Point mutations in a minibinder against a bacterial FAD-binding FR-type domain-containing protein

Target sequence: MNRRPSPRTFTVLDKTEITPNMLRVTLGGEGMADFPADQPSAYVKLRFPQAHSERPLLRTYTIRSQRDDSVDIDFVRHGDGGPAARWAEDVQPGETIDIGGPGPKKRVDPAADWVLLIGDMTALPAISANLETLPRTTSGHAIIEVLHESDIQNLDAPDGVTLQWVINPHPGQDSAPLYDAVAALDWPAGQPSVWCACEFATMRRLREHLRGDRGVPRAALYISSYWQNGRNEEAHKANKRADSEADQDGSDIPAKRA

Starting binder, 94 residues: NDGNYFYVLFYVDDYGDLMRAVFDSDRELISVGVIGNKSDLKQNLLDFLLSLSEEYGLTADEIAYLFRGAIEFYNNYDPDDEDAAVMFRMPRRR

Backbone model:
């Protein structure tokens, strides 16, 4: 089927500061009536009206948690954020928002010998949801970059998954804190399942390391960029697709010749 | 000599619209735009390709090649693949 599901209207039920730079919005109401179960880690498209366009702005966010009557979506609070971050700052309980999706869940494979989850604060909600779904016997590592030490969270994860928090007040400008932590990992035996999402340039460095230096096969690696420092969302999306097209062929930017 | 080319990328956005992006020979993004998804899709695509022909000096055969390639991609892409795209390397004659 080529059609995306019609958007649902949700009502803001609550807003909570989880950490100084992470804001949680709880959504319920009419949109929950037919919302599918078991969607934590799935993505949704938040729809924001534009004054001079009939097309809303769409922004991708993670279902962090779900109950029968509500879902939680977490928003990074950083500087002059885009329309989604501004909306999360300003919205009050009782207001509504139209939301498309949910889209596919991107989860690590718990059948692997061990798991590795890597990301920055934009990916922390997806990592958190992933960890909560794992069997309690799972072993592995989660390496998570946050803006400040005060943004570290208590995550519900299997005892065998080591959590490593990396502090970086300049996300996107400096790839070294997250990259170096991953590169320093004492690589466990066996076949991992690897999940990685972060800033575009950092993602590309990590992909090179994971696939090149560590030999993680493509089938065992989910890797994506959630944003690109210094680029708007449209430019990031174009660069992301061009990069992925090049990566599939193992060349720079592959192109079909006319 | 061999640096006289550019890239055209086609992909599908969150609305199901065919999108286009143009990159220079150094792989730097030049532009992004919407083609569409409705009955006007083919006309909008042709209008875009004619504008590329004017800017970069594409031949009619190259325009036809890009047109067929973009339409084939749009009709066959996997909507669950967030990175689905097709890219063409084209000669730059201007």
């Amino acid at each position: 089927m080529n059609r995306r599901p019609s958007p649902r209207t949700f009502t803001v039920l609550d807003k909570t500061e989880i950490t100084p730079n992470m804001l949680r919005v709880t959504l319920g109401g009419e949109g929950m009536a037919d919302f599918p179960a078991d969607q934590p880690s799935a993505y949704v498209k938040l729809r924001f009206p534009q004054a001079h366009s009939e097309r809303p702005l769409l922004r991708t966010y993670t279902i962090r948690s779900q109950r029968d009557d509500s879902v939680d979506i977490d928003f990074v609070r950083h500087g002059d954020g885009g329309p989604a971050a501004r909306w999360a700052e300003d919205v009050q309980p009782g207001e509504t928002i139209d939301i498309g999706g949910p889209g596919p869940k991107k989860r690590v494979d718990p059948a692997a010998d061990w798991v590795l989850l890597i990301g920055d604060m934009t990916a922390l909600p997806a990592i958190s949801a992933n960890l909560e779904t794992l069997p309690r016997t799972t072993s592995g590592h989660a390496i998570i970059e946050v803006l400040h030490e005060s943004d570290i969270q208590n995550l519900d994860a299997p005892d065998g998954v080591t959590l490593q928090w990396v502090i970086n007040p300049h996300p996107g400008q400096d790839s070294a804190p997250l990259y170096d932590a991953v590169a320093a990992l004492d690589w466990p035996a066996g076949q991992p399942s690897v999940w990685c999402a972060c800033e575009f340039a950092t993602m590309r460095r990590l992909r090179e390391h994971l696939r090149g230096d560590r030999g993680v096969p493509r089938a065992a690696l989910y890797i994506s960029s959630y944003w690109q420092n210094g680029r708007n969302e449209e430019a990031h999306k174009a660069n992301k697709r061009a990069d992925s097209e090049a990566d599939q062929d193992g060349s720079d930017i592959p192109a079909k010749r006319a | 000599n061999d640096g006289n080319y550019f890239y055209v990328l086609f992909y599908v956005d969150d609305y199901g619209d065919l999108m286009r992006a143009v990159f220079d020979s150094d792989r730097e993004l030049i532009s992004v735009g919407v083609i569409g998804n409705k009955s006007d899709l083919k006309q909008n695509l042709l209008d875009f390709l004619l504008s590329l022909s004017e800017e970069y000096g594409l031949t009619a055969d190259e325009i036809a090649y890009l047109f067929r390639g973009a339409i084939e991609f749009y009709n066959n892409y996997d909507p669950d693949d967030e990175d689905a795209a097709v890219m063409f390397r084209m000669p730059r004659r201007r």

The site centres on a target helix running from about Glu233 to Ala246, where alanines lie among charged side chains. Nearby strands and loops add Lys45, Arg55 to Leu58, Tyr222 and Ser224, and the starting binder also reaches the target's C-terminal tail.

All structures and binding effects here come from a predictive model, and none from an experiment. Each trial mutates the incumbent, the best design so far, and is judged against it.

Trial 1. Serine 51, in the binder's first helix, changes to aspartate. The serine has no lasting contact with the target. The variant ranks about the same, and the starting design remains the incumbent. The aspartate finds no partner either, so the added charge probably lies too far from the interface to matter.

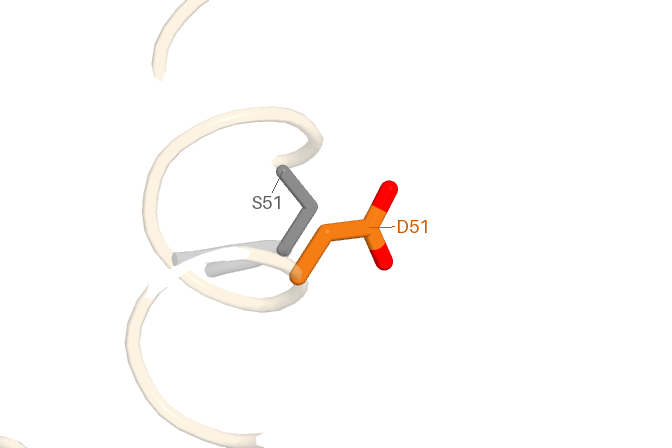
Serine 51 (gray) to aspartate (orange), with no target residue, otherwise drawn in blue, near enough to show. Throughout, dashed lines are the polar contacts of just the one model drawn; the discussion ignores those that don't recur across predictions.

Trial 2. Tyrosine 7, which rests against target Ile253 from the binder's first strand, changes to proline. By the model, this design is far less likely to bind. No reliable complex emerges. Proline lacks a backbone NH and fits poorly in most strands, so the mutation may damage the sheet as well as remove the ring's contact.

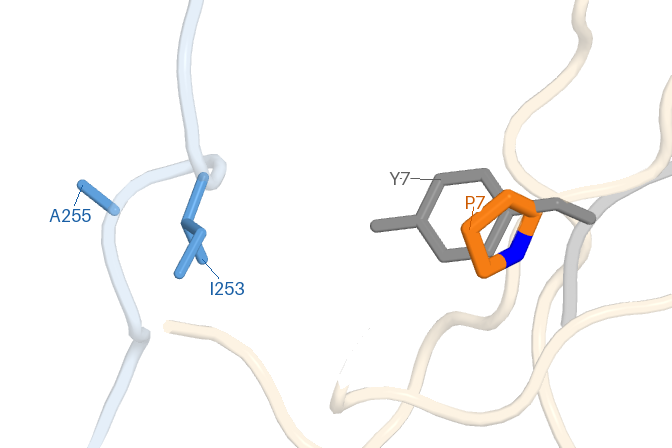
Tyrosine 7 to proline, beside target Ile253 and Ala255.

Trial 3. Leucine 9 to glutamine alters the same strand, where the leucine lies against target Ala238, Arg241 and Ala242. The variant ranks far worse, and the model cannot place it with confidence. Two alanines and the aliphatic stem of an arginine form a nonpolar patch, which plausibly suits leucine and leaves a polar amide short of hydrogen-bond partners.

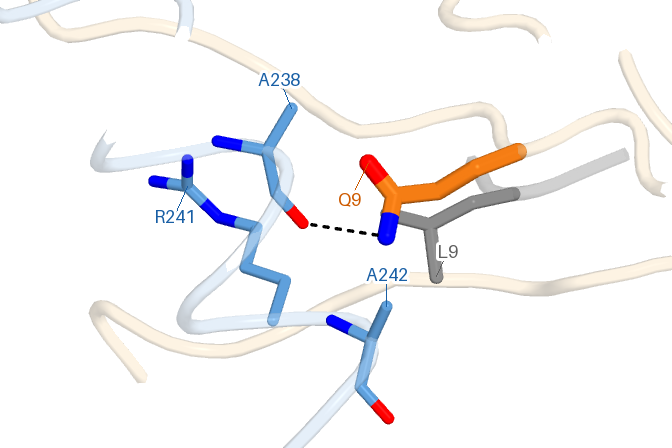
Leucine 9 to glutamine, with target Ala238, Arg241 and Ala242.

Trial 4. Aspartate 47, a first-helix residue with no persistent target contact, changes to serine. The mutation is expected to enhance affinity, and this design becomes the incumbent. The serine also stays off the target. Elsewhere, binder Asp14 loses its backbone hydrogen bond to target Arg4, binder Arg27 its salt bridge to target Asp252, and binder Tyr65 its contact with target Lys256. The contacts do not explain the gain. All later trials carry Ser47.

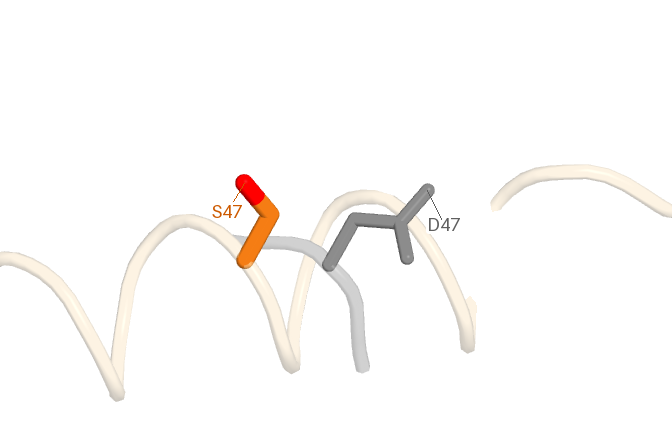
Aspartate 47 to serine, with no target residue close enough to draw.

Trial 5. Tyrosine 15, in a binder loop, changes to aspartate. The tyrosine lies along target Arg55, Pro56 and Leu58 and hydrogen-bonds to the Pro56 backbone. The variant is predicted to bind much more weakly. The binder shifts, and the aspartate forms salt bridges with target Lys106 and Lys240 and hydrogen bonds with Tyr222 and Ser224. Binder Ala85 and Met87 lose their contacts with target Arg241 and Glu245, respectively. The new polar pairs apparently cannot make up for the tyrosine's fit and the original placement.

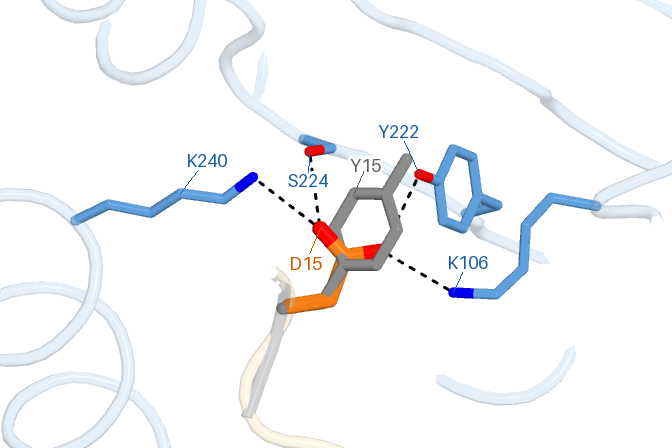
Tyrosine 15 to aspartate, with the old binder overlaid on the new pose near target Lys106, Tyr222, Ser224 and Lys240.

Trial 6. Glutamate 62 to aspartate shortens a side chain in the binder's second helix that only grazes target Ala258. The result ranks far worse, with no dependable binding arrangement. So faint a contact hardly accounts for this. Aspartate is a poorer helix former than glutamate, so the cost may fall on the binder's own fold.

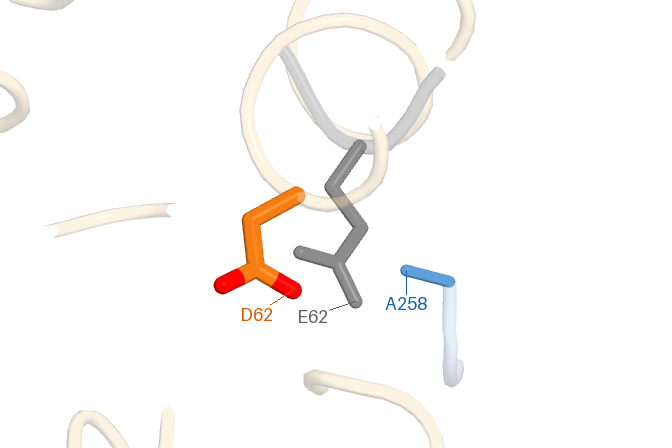
Glutamate 62 to aspartate, overlaid on the earlier pose beside target Ala258.

Trial 7. Tyrosine 65, also in the second helix, changes to tryptophan. The tyrosine touches target Arg257 and Ala258 and hydrogen-bonds to the Arg257 backbone. The model makes the variant much less likely to bind and settles on no convincing complex. Tryptophan is still aromatic, but its bulk and lack of a hydroxyl may prevent the same fit against the tail.

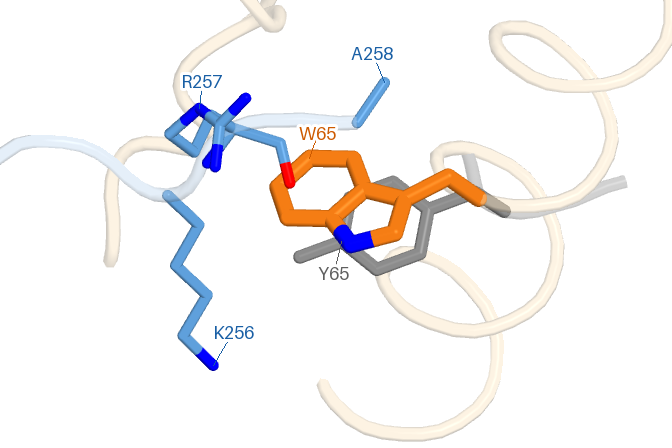
Tyrosine 65 to tryptophan, overlaid on the earlier pose with target Lys256, Arg257 and Ala258.

Trial 8. Tyrosine 65 to arginine puts a flexible, positive side chain where the ring meets target Arg257 and Ala258. This is expected to be a far weaker binder, and its position on the target is uncertain. Repulsion from the basic tail could contribute. Since neutral tryptophan also fares badly, the simpler inference is that tyrosine's shape and hydroxyl matter here.

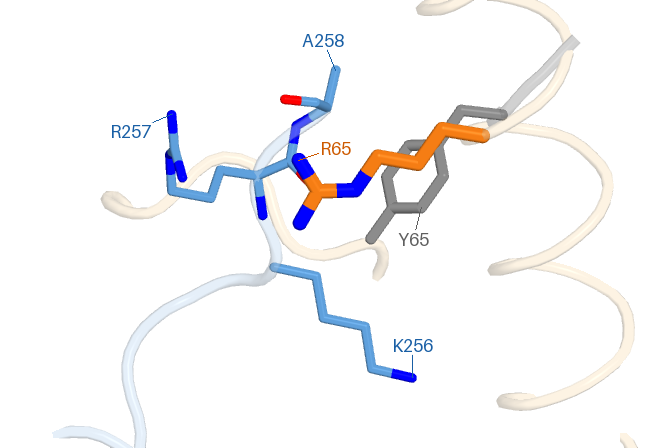
Tyrosine 65 to arginine, superimposed on the earlier pose near target Lys256, Arg257 and Ala258.

Trial 9. Tyrosine 15 to phenylalanine removes only the hydroxyl from the loop residue that contacts target Arg55, Pro56 and Leu58. The mutation is expected to reduce affinity sharply. The ring keeps those neighbours, but the hydrogen bond to the Pro56 backbone is gone, and a salt bridge gained between binder Glu28 and target Arg231 does not compensate. This points to the hydroxyl as a large part of the tyrosine's value.

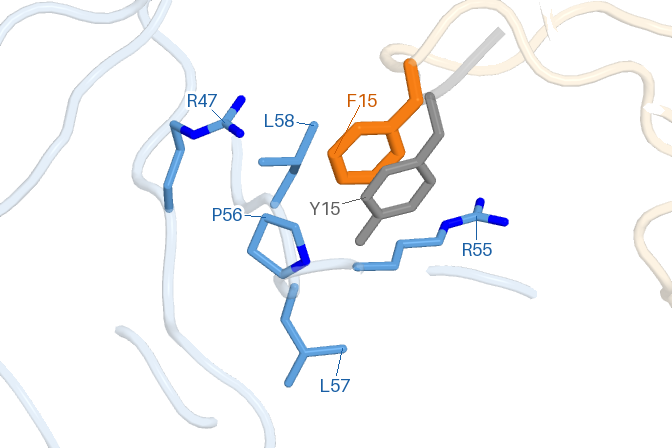
Tyrosine 15 to phenylalanine, with target Arg47 and Arg55 through Leu58.

Trial 10. Leucine 9 to glutamine comes up again, now alongside Ser47, with the leucine still seated on target Ala238, Arg241 and Ala242. It ranks far worse than the incumbent and again yields no trustworthy pose. The apparent need for a nonpolar side chain here holds in both backgrounds.

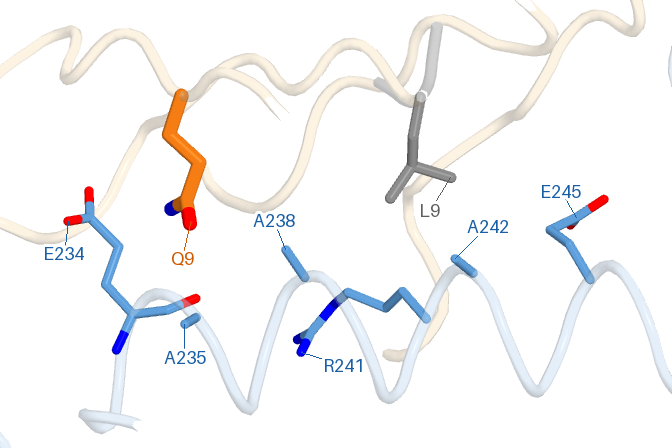
Leucine 9 to glutamine, overlaid on the earlier pose by target residues including Ala238, Arg241 and Ala242.

Trial 11. Methionine 87, in the binder's fourth strand, changes to isoleucine. The methionine contacts target Ala242 and Glu245, and its backbone hydrogen-bonds to that of target Lys256. The variant is predicted to bind more weakly. Isoleucine touches target Pro254 instead. Binder Glu28 gains the salt bridge to target Arg231, while binder Val32 leaves target Glu234. A shorter, branched side chain probably cannot reach the helix as methionine does.

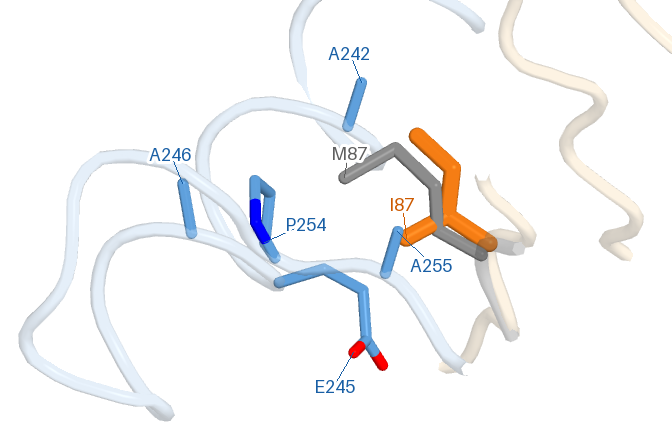
Methionine 87 to isoleucine, among target Ala242, Glu245, Ala246, Pro254 and Ala255.

Trial 12. Tyrosine 15 to tryptophan enlarges the ring that lies on target Arg55, Pro56 and Leu58. The design ranks worse, though by less than the aspartate and phenylalanine variants. Tryptophan keeps these contacts and adds target Arg4 and Arg47, but makes no hydrogen bond to Pro56, and binder Val32 parts from target Glu234. The extra surface may partly offset the bond that all three replacements lack.

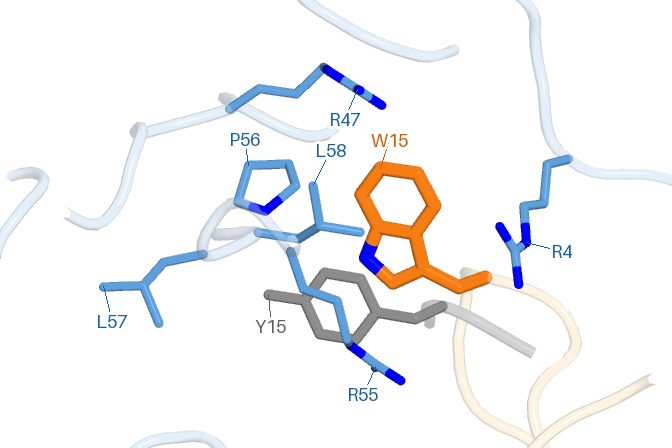
Tyrosine 15 to tryptophan, with target Arg4, Arg47 and Arg55 through Leu58.

Trial 13. Valine 86, a fourth-strand residue that leans on target Lys256, changes to alanine. Binding is far less likely, by the model, which finds no well-defined complex. Alanine offers less nonpolar surface and favors strands less than valine, so both the contact and the binder's sheet may suffer.

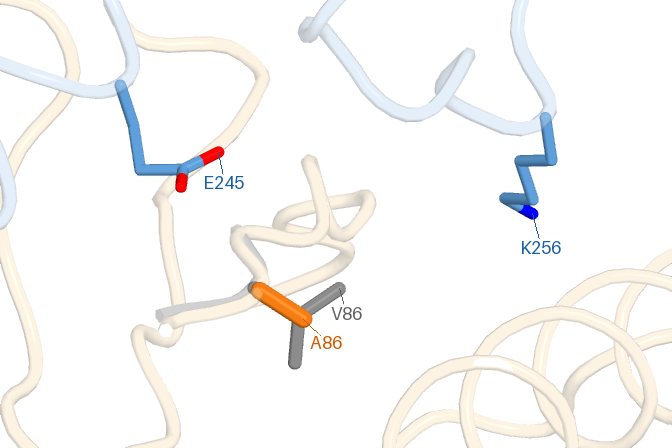
Valine 86 to alanine, near target Glu245 and Lys256.

Trial 14. Aspartate 14 to asparagine neutralizes a binder loop residue that touches target Leu58 and forms a salt bridge with target Lys45. A much weaker binder is expected. Asparagine still touches both, and its backbone hydrogen-bonds to target Arg4, but the salt bridge disappears. Binder Glu28 pairs with target Arg231, binder Ala85 trades target Arg241 for Glu245, and binder Val32 loses target Glu234. Because the two side chains are so alike in size, the missing charge is the likeliest cause.

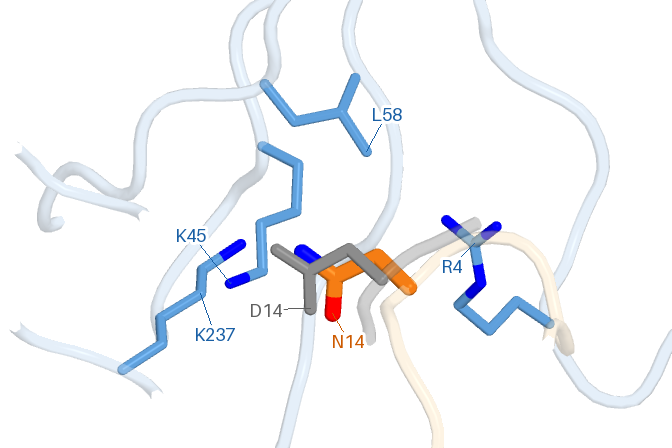
Aspartate 14 to asparagine, with target Arg4, Lys45, Leu58 and Lys237.

Trial 15. Arginine 27, a loop residue that just brushes target Ala242 and Ala246, changes to aspartate. Predicted binding is far weaker. The aspartate holds no stable contact and the binder moves, separating its Leu9, Tyr65 and Ala85 from target Ala238, Ala258 and Arg241, respectively. Reversing the charge near target Asp249 may cause repulsion that disturbs the wider interface.

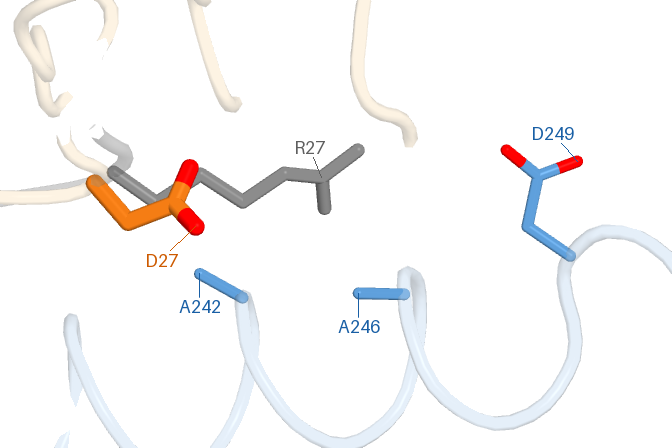
Arginine 27 to aspartate, near target Ala242, Ala246 and Asp249.

Trial 16. Alanine 85 to methionine lengthens a loop side chain that sits against target Arg241. The variant ranks far worse and cannot be reliably positioned. The alanine probably fills a tight space against the target helix, leaving no room for methionine.

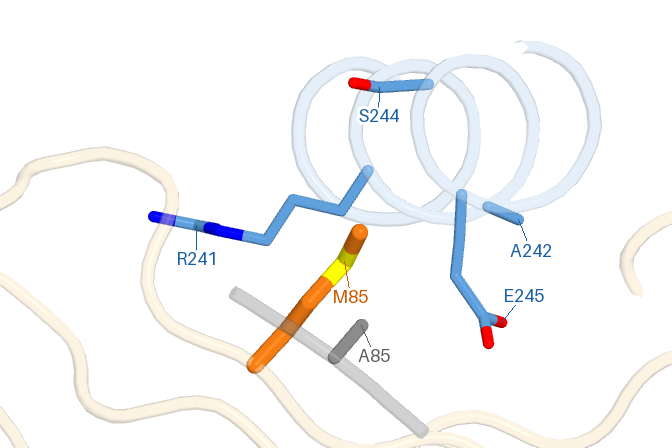
Alanine 85 to methionine, with target Arg241, Ala242, Ser244 and Glu245.

Trial 17. Aspartate 83, in the same loop and touching target Ser244, changes to phenylalanine. This design is predicted to bind more tightly and becomes the incumbent. The ring keeps the Ser244 contact and extends to target Ser224 and Lys240. Neighbouring binder Glu82 now nestles against target Tyr222 and Lys240, while binder Tyr65 loses target Ala258. The ring plausibly covers the lysine's aliphatic stem and helps seat the loop.

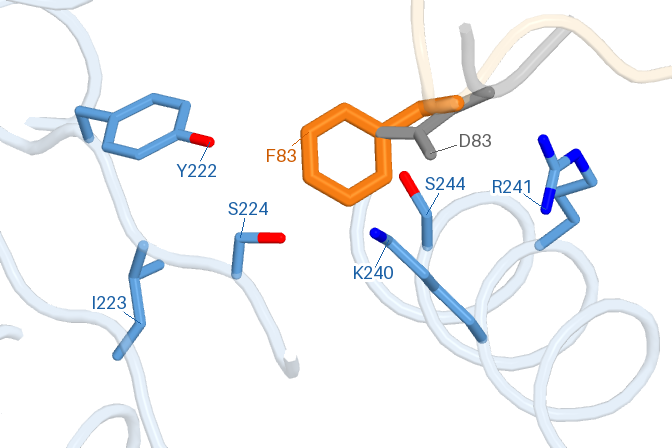
Aspartate 83 to phenylalanine, with target residues including Tyr222, Ser224, Lys240 and Ser244.

The best design overall carries aspartate 47 to serine and aspartate 83 to phenylalanine. It ranks far better than the start, and its interface is predicted with confidence.

Final sequence: NDGNYFYVLFYVDDYGDLMRAVFDSDRELISVGVIGNKSDLKQNLLSFLLSLSEEYGLTADEIAYLFRGAIEFYNNYDPDDEFAAVMFRMPRRR

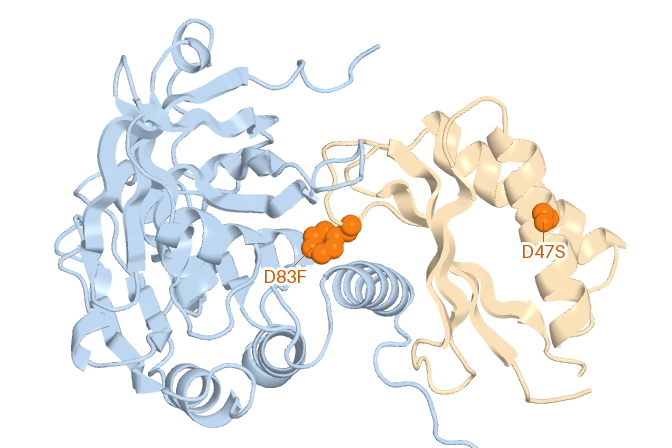
The final complex, with the target pale blue, the binder pale orange and the mutated side chains, Ser47 and Phe83, as orange spheres.

Against this target, the predictions favor close nonpolar cover over the helix face around Ala238, Arg241 and Ala242. On the binder, that means leucine over a polar residue at 9, a small side chain at 85 and a long, flexible methionine at 87. Binder Tyr11 and Phe23 share this surface but are untested.

Beside the helix, the predictions favor a negative charge at binder position 14 for target Lys45, and tyrosine at 15 for its hydrogen bond to the target Pro56 backbone. They prefer phenylalanine to aspartate at binder position 83, next to the polar contacts of binder Glu82, and serine at 47 for reasons the contacts leave open.

The changes to avoid, by the model, are proline at binder position 7, a negative charge at 27, bulk at 85, shorter side chains at 62 and 86, and tryptophan or arginine for Tyr65. Several of these positions lie outside the final interface, so sparse contact with the target does not mean a residue can be changed freely.